# Tuning a nanobody against a carbohydrate binding domain-containing protein from Bacillales

Target, a carbohydrate binding domain-containing protein from Bacillales (possibly one domain of it): MIQNILTINEDFEDDTTAPWLSRNTRLITVQSNTGKKHIRFQAPVRGSETSYLAQRVTLVPNHAYKITFFAKSKSNTGKLRVSLVGSFDPGTLIPIKKIPSSYRRFTVIIPAFAIGEKTDFDLEFRIINSSTTSIILDLDTVSLTQL

Starting binder, a nanobody, numbered sequentially along its chain: QVQLQESGGGLVQAGGSLRLSCAASGNVSSIYVTGWYRQAPGKERELVASILKSGRTSYADSVKGRFTISRDNAKNTVYLQMNSLKPEDTAVYYCAAYVPNDDYDGGTYNPFNAYWGQGTQVTVSS

Structure prediction before any mutation:
């Protein structure tokens, strides 16, 4: 059975963002009867502080990985970068205009060469804002599984 | 599209050397990284060494100090110099090239298309 490597606060239901390192984000309750919580990125205009969420992960060398997450946004500029920082993966840039206003599942594949011989990386979500308007994007239910 | 052809495998005594070649043709300027993988009988395929377009290299711990990956841009060829070979290096060696993929299908993002050679056998006898 393939298991999610993220074992702590991957669905953001704890009352904090820990162990995620974050900047320009906050914990938001958006669900009606389930009490589900999520992370909202509030990325300032270009030339301001960045907006990101990251968690340290320990991975098996020379294996590919799958990242899944749910995201929504009413913003139509900027990009969401999904990456393993420290790897050879340059990151997947998802145009925010392609992220719908209701939650949709996204999948990003990290090939084995990007992992290589290392074990420790940061799983990072970052807003790239090159516009004159701020960006709001909601993120939930992050999974990282070995392929 | 990219085509890869490996060569240089063979039978060698422990302690010996071999140089593998991976000749690329087609849209070679699109290659972001070239890697050498190996697969021994009954084992999973493992990354042995890689070289990025920038020239940055990486090695598996098991081969570090013994293997060297390099690139000859004039010949569009990536080499794996294998020194101090051991019986546990016996495997089929595959070359792989990864090309950035700009196509989004709306749900799954595969950042690279992978192109593989057919493999070349390396056998290290004791």
């Amino acid at each position: 059975m393939i298991q999610n490597i993220l074992t702590i606060n991957e669905d953001f239901e704890d009352d904090t963002t820990a162990p995620w390192l974050s900047r320009n984000t906050r914990l938001i309750t958006v669900q009606s009867n389930t009490g589900k919580k999520h992370i909202r990125f509030q990325a300032p205009v270009r030339g301001s502080e960045t907006s990101y969420l990251a968690q340290r992960v320990t991975l098996v060398p020379n294996h590919a990985y799958k990242i899944t997450f749910f995201a929504k946004s009413k913003s139509n500029t900027g990009k969401l970068r999904v990456s393993l920082v420290g790897s050879f993966d340059p990151g997947t840039l998802i145009p925010i205009k392609k992220i719908p206003s209701s939650y949709r599942r996204f999948t990003v594949i990290i090939p084995a060469f990007a992992i290589g011989e290392k074990t420790d990386f940061d799983l990072e979500f970052r807003i790239i804002n090159s516009s004159t308007t701020s960006i709001i994007l909601d993120l939930d239910t992050v999974s990282l599984t070995q392929l | 599209q990219v085509q890869l052809q490996e060569s240089g495998g063979g039978l060698v005594q422990a302690g010996g050397s071999l140089r593998l070649s991976c000749a690329a043709s087609g849209n070679v300027s699109s290659i972001y990284v070239t890697g050498w993988y190996r697969q021994a009988p009954g084992k999973e395929r493992e990354l042995v060494a890689s070289i990025l377009k920038s020239g940055r290299t990486s090695y598996a711990d098991s081969v570090k100090g013994r293997f060297t990956i390099s690139r000859d841009n004039a010949k569009n060829t990536v080499y794996l110099q294998m020194n101090s070979l051991k019986p546990e290096d016996t495997a089929v060696y595959y070359c792989a090239a990864y090309v950035p993929n700009d196509d989004y299908d709306g749900g799954t993002y595969n950042p690279f298309n992978a192109y593989w050679g057919q493999g070349t056998q390396v056998t290290v006898s004791s």

Every structure and every outcome below is computed by a prediction model, and none has been checked by experiment.

## Step 1: CDR3, position 109

Note: serine in place of Tyr109 is expected to weaken the complex with the target, so the template stays as it is. The mutation swaps a large aromatic side chain in CDR3 for a very small polar one. The model finds no dependable placement for the binder before or after the change, so there are no contacts to explain the result. Loss of the ring's bulk is a possible reason, but only an inference.

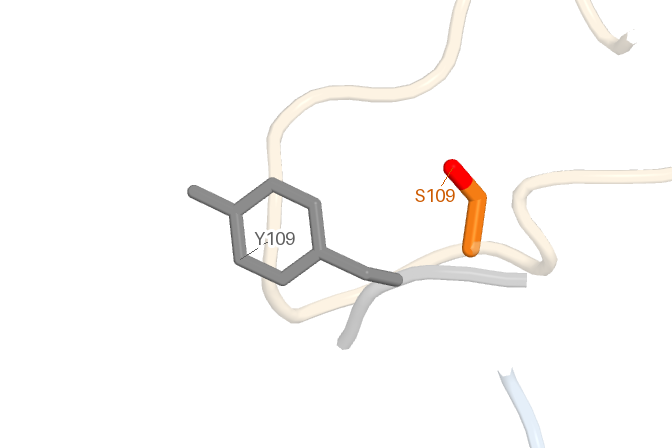
Serine in place of Tyr109, with the old side chain gray and the new one orange; no target residue, which would be blue, is close enough to be drawn. Only one of the repeated predictions is pictured each time, with dashes for its possible hydrogen bonds; the text counts only contacts that most of the models share.

## Step 2: CDR2 position 52 and CDR3 position 98

In comparison to the template, the binder carrying phenylalanine in place of Leu52 and leucine in place of Tyr98 shows a predicted loss of affinity for the target. Neither mutation is kept. One adds a ring in CDR2 while the other removes one from CDR3. The pose is still too uncertain to supply contacts, and because the two mutations come together, the loss cannot be assigned to either.

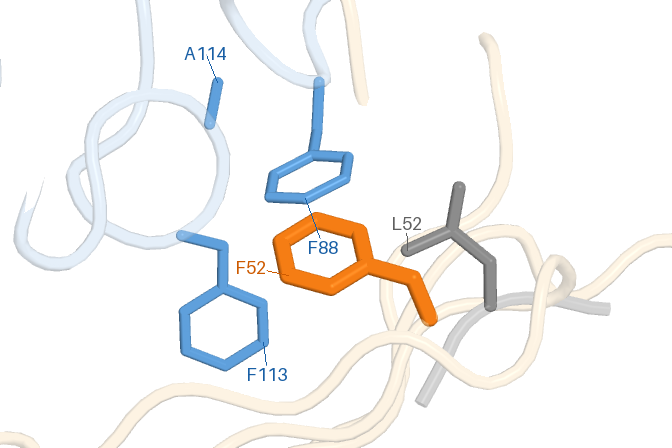
Phenylalanine in place of Leu52, near Phe88, Phe113 and Ala114 of the target.

## Step 3: CDR2, position 59

If isoleucine in place of Tyr59 is introduced into the binder, binding to the target is predicted to stay about the same. The template is not changed. This CDR2 position loses both an aromatic ring and a hydroxyl group, yet the model registers little difference. That hints that the side chain here is not critical, though without a reliable pose the contacts cannot confirm it.

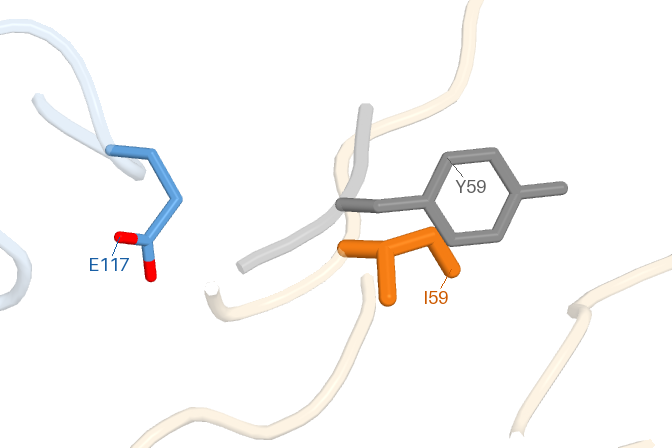
Isoleucine in place of Tyr59, near Glu117 of the target.

## Step 4: CDR2 position 59 and CDR3 position 112

Note: phenylalanine in place of Tyr59, together with isoleucine in place of Phe112, is expected to weaken the complex with the target. The template keeps both original residues. The first mutation removes only a hydroxyl group; the second replaces a flat ring with a branched aliphatic chain. The second is the more drastic change, but this step does not separate them, and no trustworthy contacts are available.

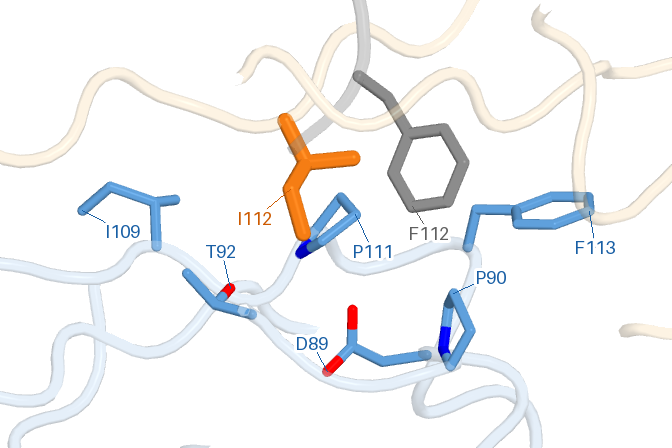
Isoleucine in place of Phe112, near Asp89, Pro90, Thr92, Ile109, Pro111 and Phe113 of the target.

## Step 5: CDR3, position 112

In comparison to the template, the binder carrying leucine in place of Phe112 shows a predicted loss of affinity for the target, and Phe112 stays. This time the position is tested alone. Leucine is hydrophobic like phenylalanine but has no ring, so an aromatic side chain may be what this part of CDR3 needs. The uncertain pose leaves that as an inference.

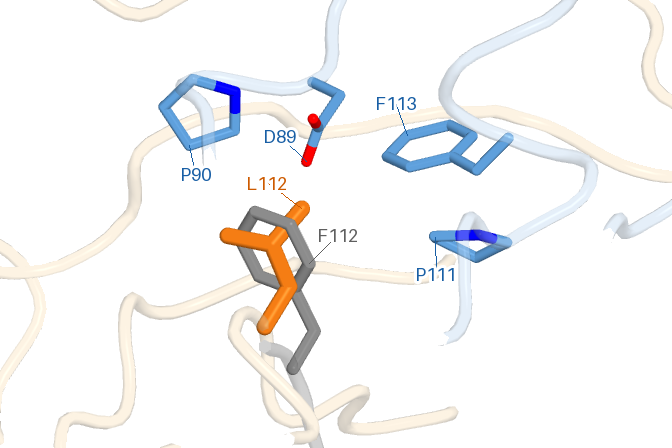
Leucine in place of Phe112, near Asp89, Pro90, Pro111 and Phe113 of the target.

## Step 6: CDR1 position 32 and CDR3 position 111

If isoleucine in place of Tyr32 and glycine in place of Pro111 are introduced into the binder, binding to the target is predicted to weaken. The template is left alone. CDR1 loses an aromatic, hydroxyl-bearing side chain, while CDR3 exchanges rigid proline for flexible glycine. Either could matter, and the model offers no firm contacts to help decide.

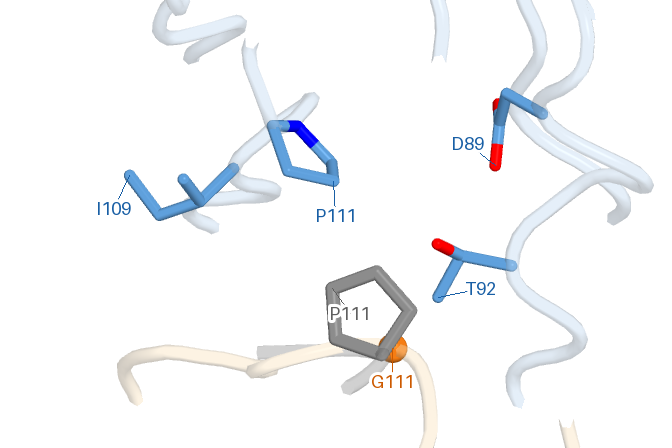
Glycine in place of Pro111, near Asp89, Thr92, Ile109 and Pro111 of the target.

## Step 7: CDR3, position 111

Note: arginine in place of Pro111 is expected to strengthen the complex with the target, and it enters the template. The binder now has a pose the model can support, in which the Arg111 side chain hydrogen-bonds to the backbone of the target's Gly91. Proline's side chain cannot form such a bond, so the long, polar arginine probably helps by adding it.

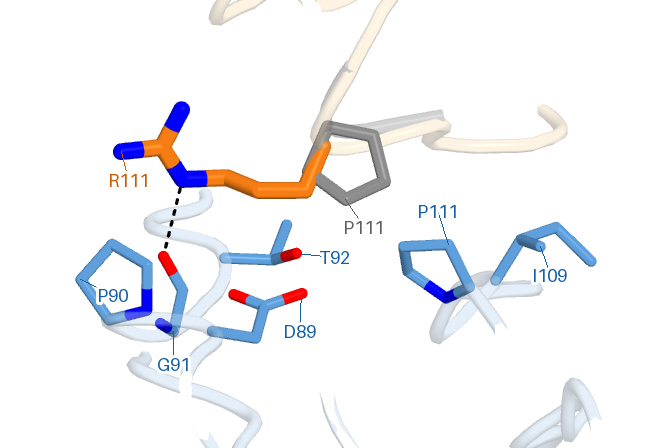
Arginine in place of Pro111, near Asp89, Pro90, Gly91, Thr92, Ile109 and Pro111 of the target.

## Step 8: CDR1 position 32 and CDR3 position 98

In comparison to the template, the binder carrying arginine in place of Tyr32 and serine in place of Tyr98 shows a large predicted loss of affinity for the target. Both tyrosines stay. In the template, the side chain of Tyr32 hydrogen-bonds to the backbone of the target's Phe88 and packs against its Phe113, which Tyr98 also contacts. With both mutations the model no longer finds a dependable pose. Losing two aromatic partners for Phe113 is a likely reason, but the share of each is unknown.

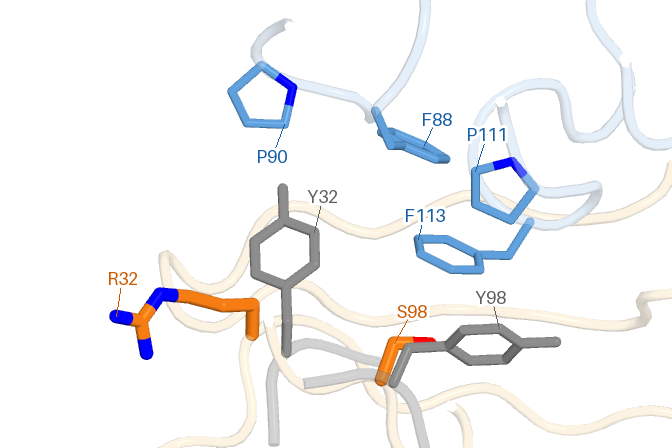
Arginine in place of Tyr32 and serine in place of Tyr98, near Phe88, Pro90, Pro111 and Phe113 of the target.

## Step 9: CDR1, position 33

If serine in place of Val33 is introduced into the binder, binding to the target is predicted to improve by a large margin, and the mutation joins the template. Val33 sits against the target's Phe113, and Ser33 keeps that contact. What changes is nearby: the binder's Leu52 now reaches Phe113 as well. The smaller serine may leave room for this.

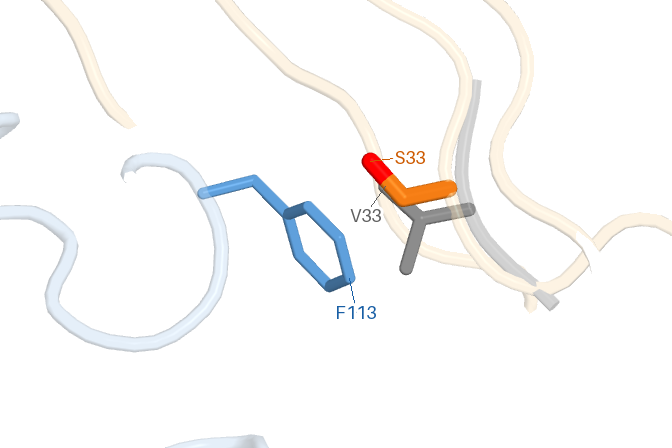
Serine in place of Val33, near Phe113 of the target.

## Step 10: CDR3, position 109

Note: phenylalanine in place of Tyr109 is expected to leave the complex with the target about unchanged, and the template keeps tyrosine. Both residues pack against the target's Thr92, Ile94 and Phe106, and both pair backbone to backbone with its Thr107 and Ile109. Only the hydroxyl group is lost, which suggests that the ring matters more here.

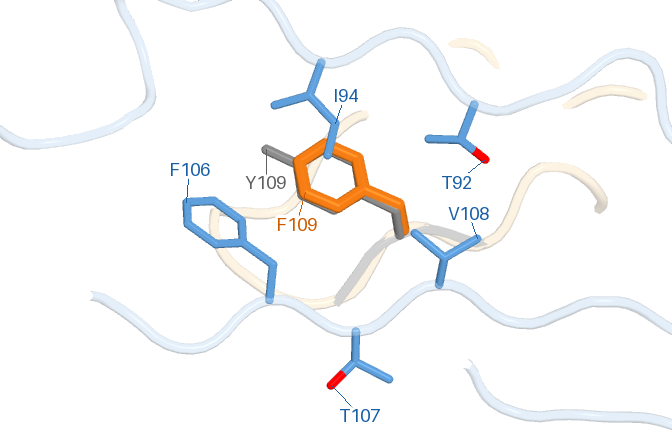
Phenylalanine in place of Tyr109, near Thr92, Ile94, Phe106, Thr107 and Val108 of the target.

## Step 11: CDR3, position 106

In comparison to the template, the binder carrying aspartate in place of Gly106 shows almost no predicted change in affinity for the target. Gly106 stays. Its backbone hydrogen-bonds to the target's Arg104; Asp106 loses that bond and makes only marginal contact with the same arginine. Opposite charges should attract, but the model shows no salt bridge, so any benefit may be too small to notice.

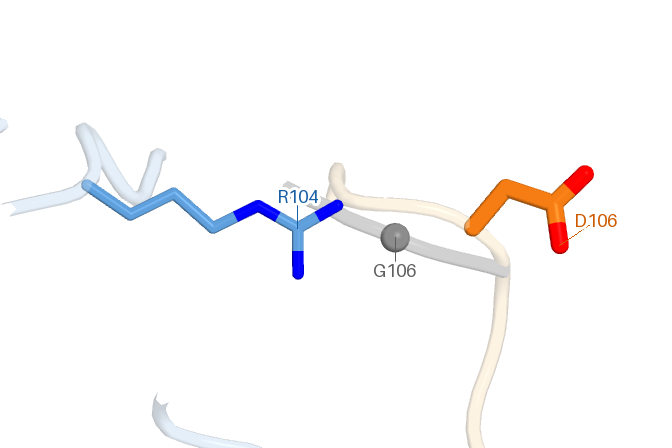
Aspartate in place of Gly106, near Arg104 of the target.

## Step 12: CDR3, positions 107 and 111

If tyrosine in place of Gly107 and proline in place of Arg111 are introduced into the binder, binding to the target is predicted to stay about the same. Neither is carried forward. Tyr107 keeps the glycine's backbone pairing with the target's Thr107 and adds packing against Pro100, Arg104 and Phe106. Pro111 gives up arginine's contact with Asp89 and its hydrogen bond to the Gly91 backbone, touching Ile109 instead. A gain and a loss may be cancelling out.

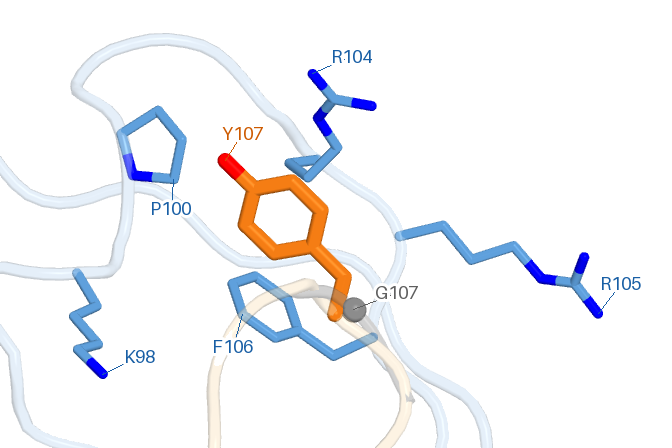
Tyrosine in place of Gly107, near Lys98, Pro100, Arg104, Arg105 and Phe106 of the target.

## Step 13: CDR1, position 33

Note: threonine in place of Ser33 is expected to weaken the complex with the target greatly, so serine stays. Thr33 still touches the target's Phe113, but Leu52 loses its contact with that residue and Arg111 no longer packs against Asp89. Threonine keeps the hydroxyl group and adds a methyl group, so the extra bulk is the probable problem.

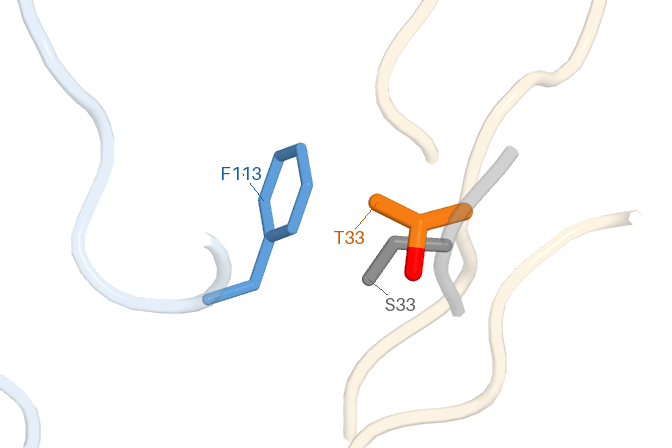
Threonine in place of Ser33, near Phe113 of the target.

## Step 14: CDR2 position 58 and CDR3 position 104

In comparison to the template, the binder carrying leucine in place of both Ser58 and Tyr104 shows a large predicted loss of affinity for the target. Both original residues stay. Position 58 trades contact with the target's Glu117 for contact with Phe88, while position 104 leaves Thr92 and Leu93 for Pro95. Arg111 gains packing against Pro90, which does not rescue the design. Both mutations replace a hydroxyl-bearing side chain with a purely hydrophobic one, but the step cannot show which does the harm.

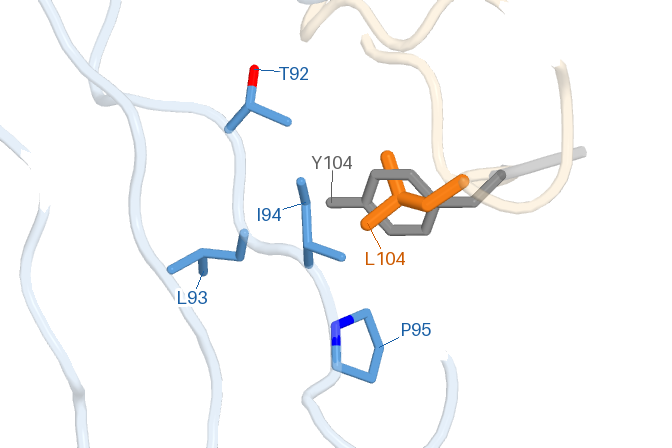
Leucine in place of Tyr104, near Thr92, Leu93, Ile94 and Pro95 of the target.

## Step 15: CDR3, positions 107 and 113

If tyrosine in place of Gly107 and leucine in place of Asn113 are introduced into the binder, binding to the target is predicted to improve, and both enter the template. Tyr107 again packs against the target's Pro100, Arg104 and Phe106 while keeping the backbone pairing with Thr107. Neither Asn113 nor Leu113 has a lasting contact with the target, and Arg111 loses its packing against Asp89. The added aromatic surface is the likelier source of the gain, but the pair is not tested apart.

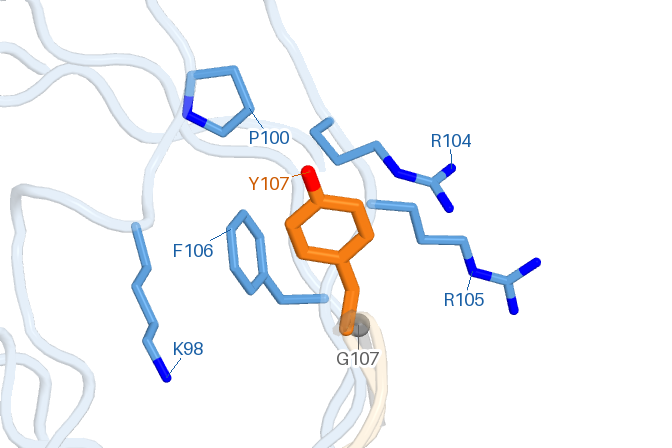
Tyrosine in place of Gly107, near Lys98, Pro100, Arg104, Arg105 and Phe106 of the target.

## The final design

The last template is the best design overall. It carries Ser33, Tyr107, Arg111 and Leu113, and its predicted gain over the starting binder is large, on an interface the model holds with moderate confidence.

Final binder: QVQLQESGGGLVQAGGSLRLSCAASGNVSSIYSTGWYRQAPGKERELVASILKSGRTSYADSVKGRFTISRDNAKNTVYLQMNSLKPEDTAVYYCAAYVPNDDYDGYTYNRFLAYWGQGTQVTVSS

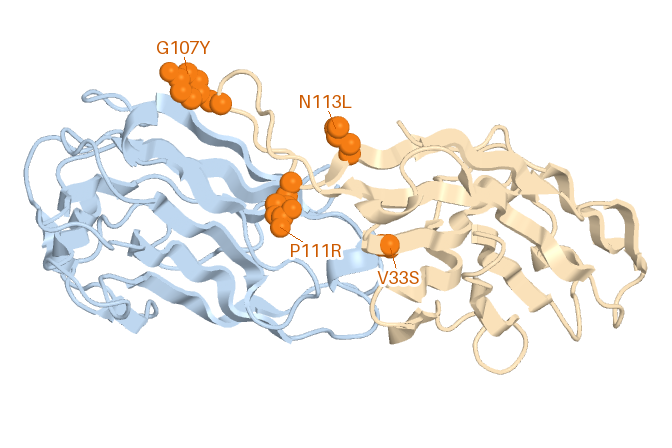
The whole final complex, with the target pale blue, the binder pale orange and the side chains that differ from the start as orange spheres.

## What this target wants from a binder

The predictions favor a binder that surrounds the target's Phe113 with hydrophobic and aromatic side chains. Tyr32, Leu52, Tyr98 and Phe112 do this in the final design. Replacing Phe112 with leucine alone weakens the prediction; the other three are changed only in pairs, always with a loss, so their separate worth is less certain. Position 33 should stay small: serine is favored over both valine and threonine.

Along the target's strand from Arg104 to Ile109, CDR3 does best with backbone pairing plus aromatic rings. Position 109 accepts tyrosine or phenylalanine but not serine, and tyrosine at 107 looks helpful, though it is never tested alone. At 111, arginine improves on proline in the starting binder by reaching the Gly91 backbone, yet proline alongside Tyr107 costs little overall.

Near the target's Glu117, polar or positively charged side chains look suitable. Lys64 forms a salt bridge there, though it is never varied, and Ser58 packs nearby. The side chain at 59 seems flexible, since isoleucine does about as well as tyrosine, whose modelled bond to Glu117 comes from the backbone.

The things to avoid are extra bulk at 33, loss of the ring at 109 or 112, and, with less certainty, leucine at 58 or 104.